Variants of a minibinder against the CapF C-terminal domain

The target is a gammaproteobacterial protein containing the C-terminal domain of the capsular polysaccharide assembling protein CapF: MSNKELVRIKKFDVVGHDERGLTAEFSLPRKQAEFVFLTRKEKSVSGNTYHEGKNTATNPKVFVLLSGDITFSYRKIGTTEKYSEFIQAPAVIEVSPHVTHKVEALCDFILLECNSIKDIQNDRIREEV

The starting minibinder has 90 residues: SERMRRLEAEKREIIYRLGKIGKALREEGLNELAQLVINIMHSETPEAAQAILQKARAKLAKESGARVEELKRRLEVAAEDFMAVLAAMQ

A model of the two together, with the target as the first chain:
Amino acid sequence: MSNKELVRIKKFDVVGHDERGLTAEFSLPRKQAEFVFLTRKEKSVSGNTYHEGKNTATNPKVFVLLSGDITFSYRKIGTTEKYSEFIQAPAVIEVSPHVTHKVEALCDFILLECNSIKDIQNDRIREEV
Amino acid sequence: SERMRRLEAEKREIIYRLGKIGKALREEGLNELAQLVINIMHSETPEAAQAILQKARAKLAKESGARVEELKRRLEVAAEDFMAVLAAMQ
């Protein structure tokens, strides 16, 4: 099941595709200059955290899945209903405040977290999905 | 405890296997079945997982083809393993 009020997933807009490869556009909900680049191994589990929206980097929190396939699971803090989605790169993932989320790698993946690591760490609280 | 850490690791491995099956079902255009596999992955008791597996079996019985039969076989094994791990963790 999915819930667009909690998590929004936006595919890239393909603008060209030929024998050399793919060209696609995507946008973010805000202008920013800093990103955290991360790679994760197949079978890994990352996250089990939420944010309170204390800064622009966390209202919403934004990821860009550049490569790979994941299961993205989430739950609103204070509720018991769990949601999950299969996400194939490339995609933009927006997570609302007070939504705990985790990423399960179905293969190796590459992800950008949008903003500086300092801003992310200043608004990150552990709670299992 | 060492036992619970082993069970958690086993559960995580089985969830990975279920995720691969769910993704493969989605690639076959079987989106409702893929969602049922996701729901199995999030079940906290063997009884909840079994109820969802029964729904998945009914929908799979309406599908044909070598690829679907392979995914059905993989789902049965992974779901049985999942229910066993959940039972052991209770």

The site consists of target strands and adjoining loops. Binder helix 1 meets target Glu42, Lys43, Val45, Asp69, Phe86 and Leu106, while helix 2 lies against target Met1, Ser84 and Phe86. Every structure here, and every gain, loss or neutral effect, is a computational estimate rather than a measurement. All mutations are in the binder, and each mutant is built on and compared with the reference, the best design so far.

1. What do p.Ile15Val and p.Ile38Phe together do to the interaction with the target? They are predicted to loosen it. In the reference, Ile15 on helix 1 only grazes target Glu104, while Ile38 on helix 2 rests against target Ser84 and Phe86. The mutant cannot be placed reliably. A rigid phenyl ring may crowd that strand, but the effects of the mutations cannot be separated. Neither is kept.

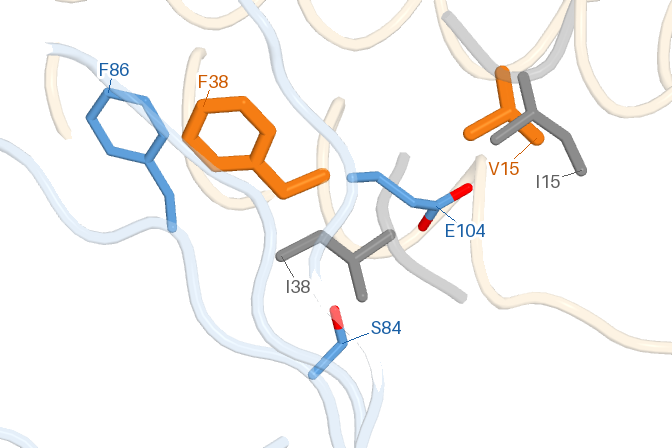
The p.Ile15Val and p.Ile38Phe mutations, with old side chains in gray, new ones in orange, and target Ser84, Phe86 and Glu104 in blue. Here and below, any dashes link polar atoms that lie close in one sampled model; some don't hold up in repeat predictions, and the text doesn't count them.

2. Does p.Asn39Gln push affinity up or down? Neither, by the prediction. Asn39 on helix 2 just brushes target Met1, and the longer glutamine finds no lasting partner. Binder Arg26 gains contact with target Phe86, to no evident advantage, and the reference stands.

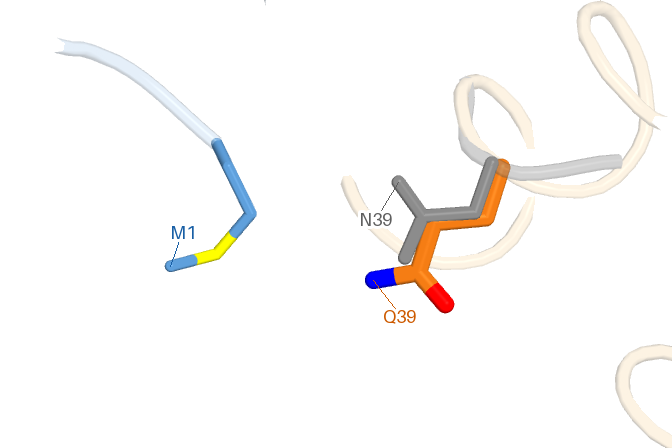
The p.Asn39Gln mutation, with target Met1.

3. If the reference acquires p.Tyr16Arg, which way does binding move? Sharply downward, in the model. Tyr16 on helix 1 hydrogen-bonds to target Glu42 and nestles among target Glu42, Lys43 and Leu106. Arginine could in principle pair with the glutamate, yet no dependable binding arrangement emerges, suggesting that charge cannot replace the ring and hydroxyl. Tyrosine stays.

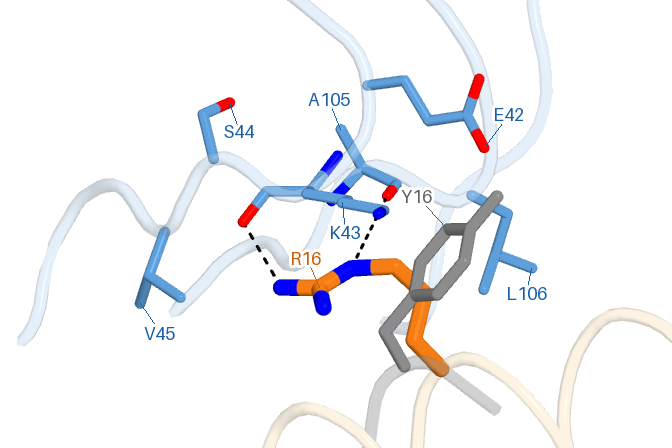
The p.Tyr16Arg mutation, with target residues including Glu42, Lys43 and Leu106.

4. If we make p.Arg26Gln, do we lose affinity? No, predicted affinity rises greatly. Arg26 on helix 1 hydrogen-bonds to the backbone of target Phe86, and glutamine keeps that bond while also settling against the residue. Binder Lys23 and His42 gain contact with target Phe86 and Tyr83, respectively. The shorter, neutral amide may let the helices seat more closely, although binder Glu27 now approaches the similarly charged target Asp69. This mutant becomes the reference.

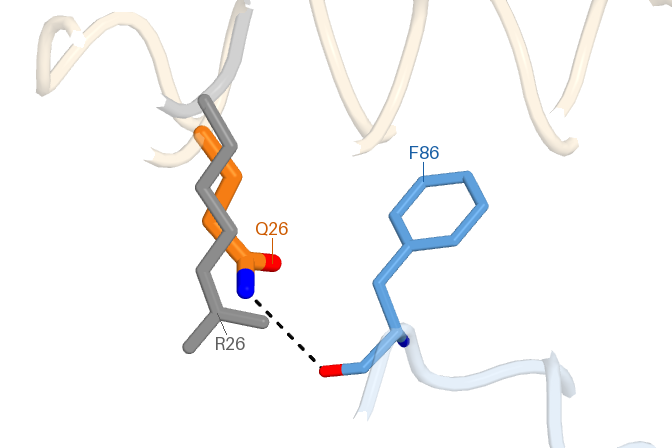
The p.Arg26Gln mutation, with target Phe86.

5. Does p.Arg12Gln bring about stronger binding than that of the reference? Yes, stronger binding is predicted. Arg12 on helix 1 touches target Val45 in the starting design but has no consistent partner in the current reference. Glutamine lies against that valine and hydrogen-bonds to target Glu104, so its length and amide seem well matched to this spot. The mutation is carried forward.

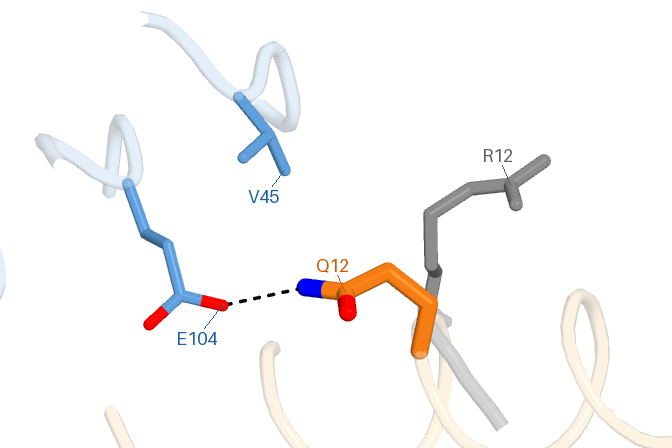
The p.Arg12Gln mutation, with target Val45 and Glu104.

6. How does p.Ala34Phe rate as a change to binding? Very harmful, by computation. Ala34 on helix 2 makes only glancing contact with target Phe86, and the mutant has no trustworthy placement. There is probably too little room for another ring, so alanine remains.

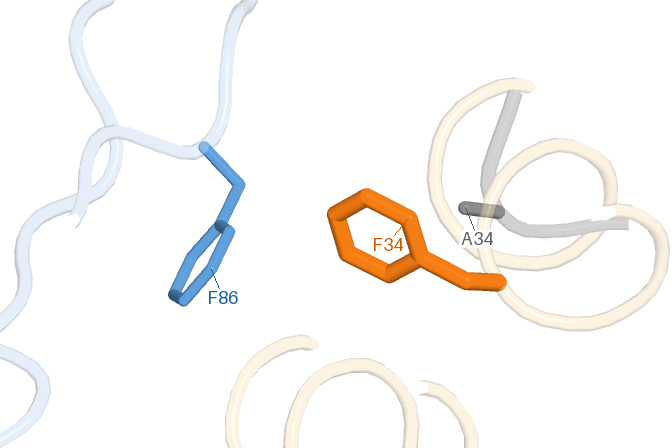
The p.Ala34Phe mutation, with target Phe86.

7. What does p.Ile38Val do to the interaction? Nothing notable; the modelled interaction holds. Valine rests on target Ser84 and Phe86 as isoleucine does, and binder Glu13 gains contact with target Lys43. Both isoleucine and valine are hydrophobic and beta-branched, which may be what this position needs. The reference keeps Ile38.

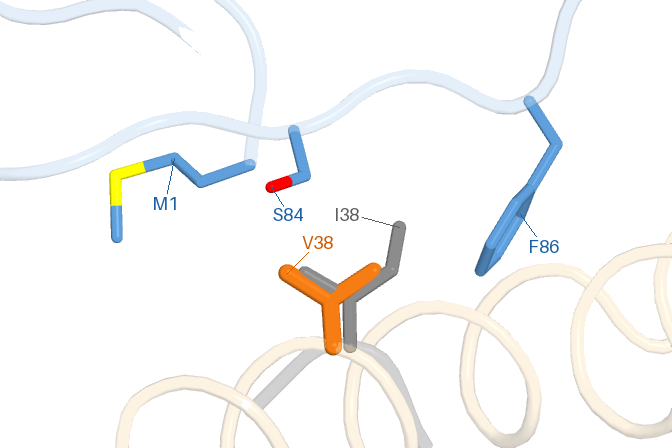
The p.Ile38Val mutation, with target Met1, Ser84 and Phe86.

8. Would you expect p.Ile38Met to raise or lower affinity? It lowers computed affinity steeply. Methionine still meets target Ser84 and Phe86 and also reaches target Glu85, while binder Glu44 forms a salt bridge with target Lys82. However, binder Gln26 loses its hydrogen bond to the backbone of target Phe86. A longer, unbranched chain may disturb how the helices sit on this strand. The mutation is dropped.

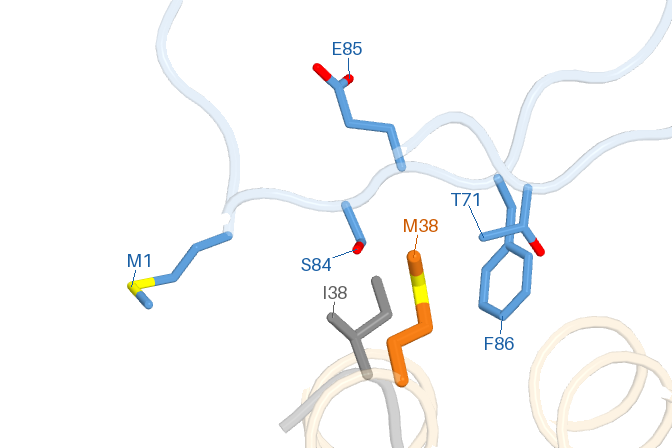
The p.Ile38Met mutation, with target residues including Ser84, Glu85 and Phe86.

9. Suppose the reference takes on p.Tyr16Leu: where does binding go? Far down, the prediction says. Leucine preserves contact with target Glu42, Lys43 and Leu106 but cannot hydrogen-bond to the glutamate. Binder Lys20 trades its bond to the backbone of target Leu106 for a salt bridge with target Glu42, and binder Gln12 lets go of target Val45 and Glu104. Hydrophobic contact alone appears insufficient, and Tyr16 is retained.

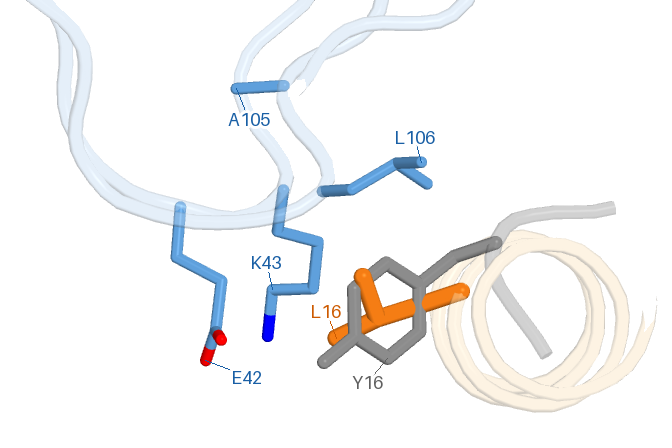
The p.Tyr16Leu mutation, with target Glu42, Lys43, Ala105 and Leu106.

10. Does p.Tyr16Asn cost affinity? Yes, predicted affinity falls a long way. Asparagine touches target Lys43 and hydrogen-bonds to the backbone of target Ala105, but gives up tyrosine's contacts with target Glu42 and Leu106. Binder Lys20 and Lys23 also come away from that leucine, with Lys20 again pairing with target Glu42. A small polar group apparently cannot cover the surface that the ring does. The reference is unchanged.

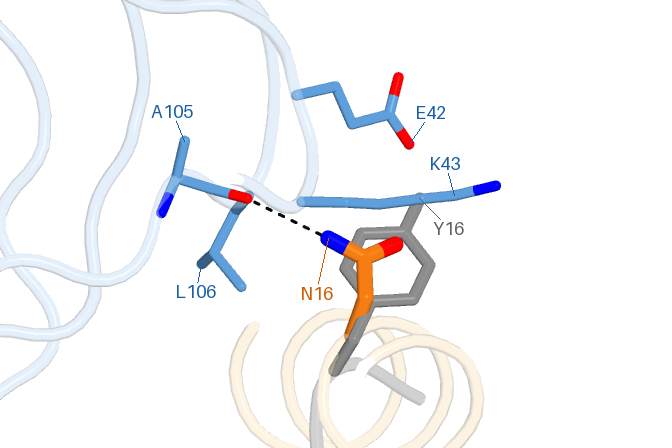
The p.Tyr16Asn mutation, with target Glu42, Lys43, Ala105 and Leu106.

11. Do p.Gly19Ser and p.Gly22Leu together strengthen binding? No, modelled binding weakens. Both glycines lie on helix 1, with Gly19 skimming target Thr71, Phe86 and Leu106, and Gly22 skimming target Phe86. Serine now presses on target Leu106 and leucine on target Phe86, and the binder shifts. Its Gln12 moves from target Val45 and Glu104 to target Thr71, its Lys20 loses packing against target Leu106, and its Glu8 pairs with target Lys82. Added bulk probably displaces the helix, though neither mutation can be blamed alone. Both are set aside.

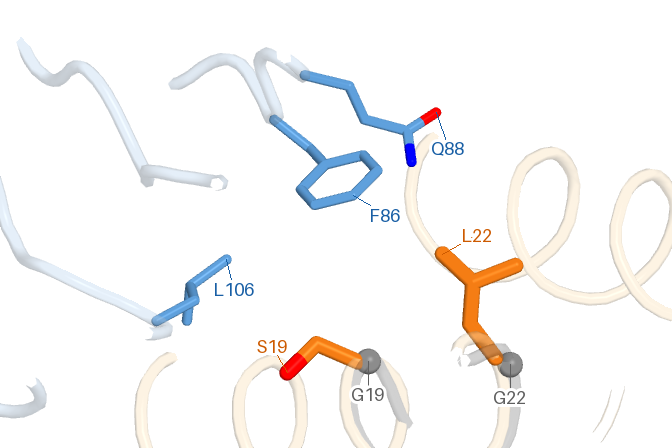
The p.Gly19Ser and p.Gly22Leu mutations, with the old binder overlaid on the new pose and target Phe86, Gln88 and Leu106 drawn.

12. How would you rate p.Ile38Glu for binding? Severely harmful, as modelled. The mutant yields no credible complex, so its contacts are unknown. Placing a carboxylate where isoleucine covers target Ser84 and Phe86 probably sacrifices hydrophobic contact and asks a charge to shed its water. Ile38 stays.

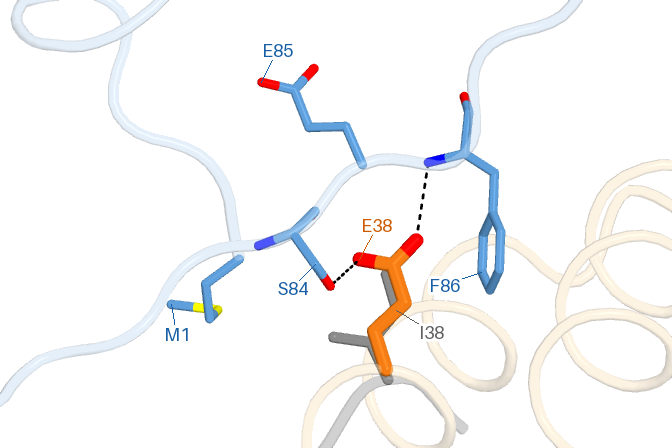
The p.Ile38Glu mutation, with target Met1, Ser84, Glu85 and Phe86.

13. What do p.Ile21Val and p.Glu27Asp do to the interaction? They are predicted to tighten it. Both are on helix 1, where position 21 has no persistent target contact before or after. Glu27 sits close to the negative target Asp69, whereas the shorter aspartate lightly touches target Gln88 instead. Relief of repulsion is a plausible reason, but no mutant separates it from the change at position 21. Both mutations join the reference.

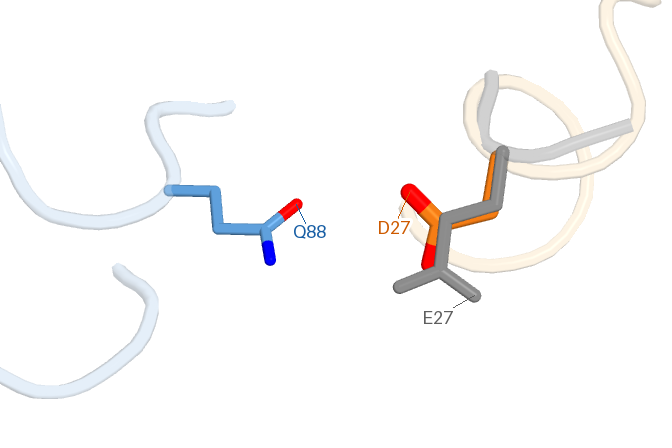
The p.Glu27Asp mutation, with target Gln88.

14. Does p.Tyr16Val send affinity up or down? Down, by a large predicted margin. Valine reaches target Lys43 and Leu106 but loses target Glu42. Binder Lys20 once more leaves the backbone of target Leu106 for that glutamate. As with the other replacements, the likely deficit is a broad ring combined with a well-placed hydroxyl. Valine is not adopted.

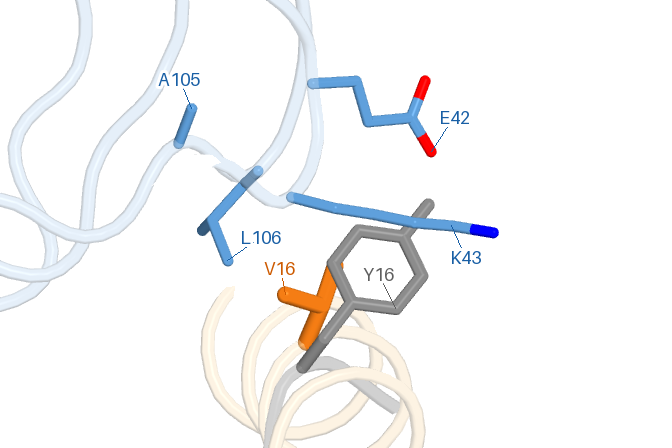
The p.Tyr16Val mutation, with target Glu42, Lys43, Ala105 and Leu106.

15. Were the reference to acquire p.His42Asp, which way would binding move? Steeply downward, by the estimate. His42 on helix 2 leans on target Lys82 and Tyr83 and hydrogen-bonds to target Ser84. Aspartate keeps the lysine contact and the bond but loses the tyrosine, and binder Gln26 loses its bond to the backbone of target Phe86. The ring seems worth more than a negative charge beside the lysine. Histidine remains.

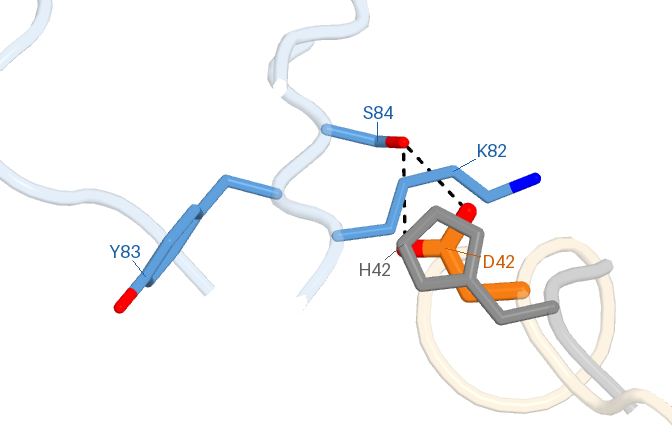
The p.His42Asp mutation, with target Lys82, Tyr83 and Ser84.

16. If we make p.Gly19His, do we lose affinity? Yes, computed affinity drops heavily. Where glycine scarcely meets the surface, histidine hydrogen-bonds to target Thr71 and presses against target Thr71, Glu104 and Leu106. Meanwhile, binder Gln12, Glu13 and Lys23 lose packing against target Val45, Lys43 and Asp69, respectively. A side chain here may prop helix 1 away from the target, a reading consistent with mutant 11. Glycine is kept.

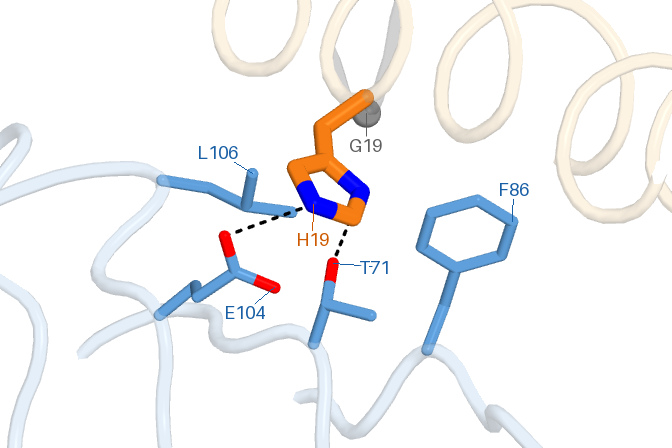
The p.Gly19His mutation, with target Thr71, Phe86, Glu104 and Leu106.

The best design is mutant 13, which carries p.Arg12Gln, p.Ile21Val, p.Arg26Gln and p.Glu27Asp. Its interface is modelled with confidence, and it is predicted to bind far better than the start.

Its sequence is: SERMRRLEAEKQEIIYRLGKVGKALQDEGLNELAQLVINIMHSETPEAAQAILQKARAKLAKESGARVEELKRRLEVAAEDFMAVLAAMQ

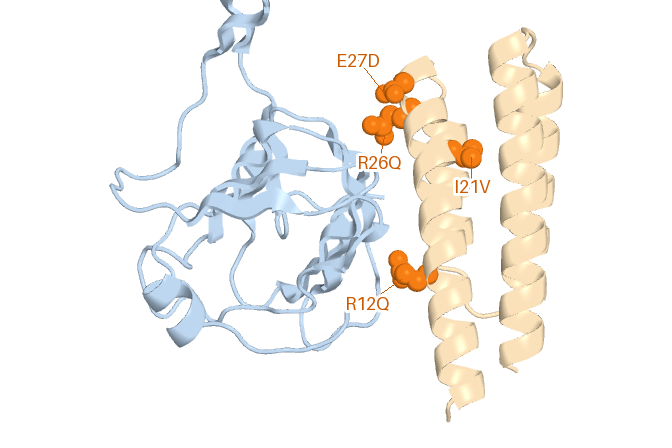
The whole final complex, with the target in pale blue, the binder in pale orange, and side chains that differ from the start as orange spheres.

On binder helix 1, the predictions favor tyrosine at position 16, spanning target Glu42, Lys43 and Leu106. They prefer glutamine to arginine at position 12, beside target Val45 and Glu104, and especially at position 26, beside target Phe86. Binder Glu13 and Lys23 supply salt bridges to target Lys43 and Asp69, and binder Lys20 bonds to the backbone of target Leu106, though these positions are not varied. Aspartate at 27 is favored in combination with valine at 21.

On helix 2, the predictions favor a beta-branched hydrophobe, isoleucine or valine, at position 38 over target Ser84 and Phe86, and histidine at 42 against target Lys82, Tyr83 and Ser84.

They argue against replacing binder Tyr16, against methionine at 38, and against acidic residues at 38 or 42. They also favor keeping binder positions 19 and 34 small, and perhaps 22, since a larger side chain can gain contacts of its own while costing its neighbors theirs.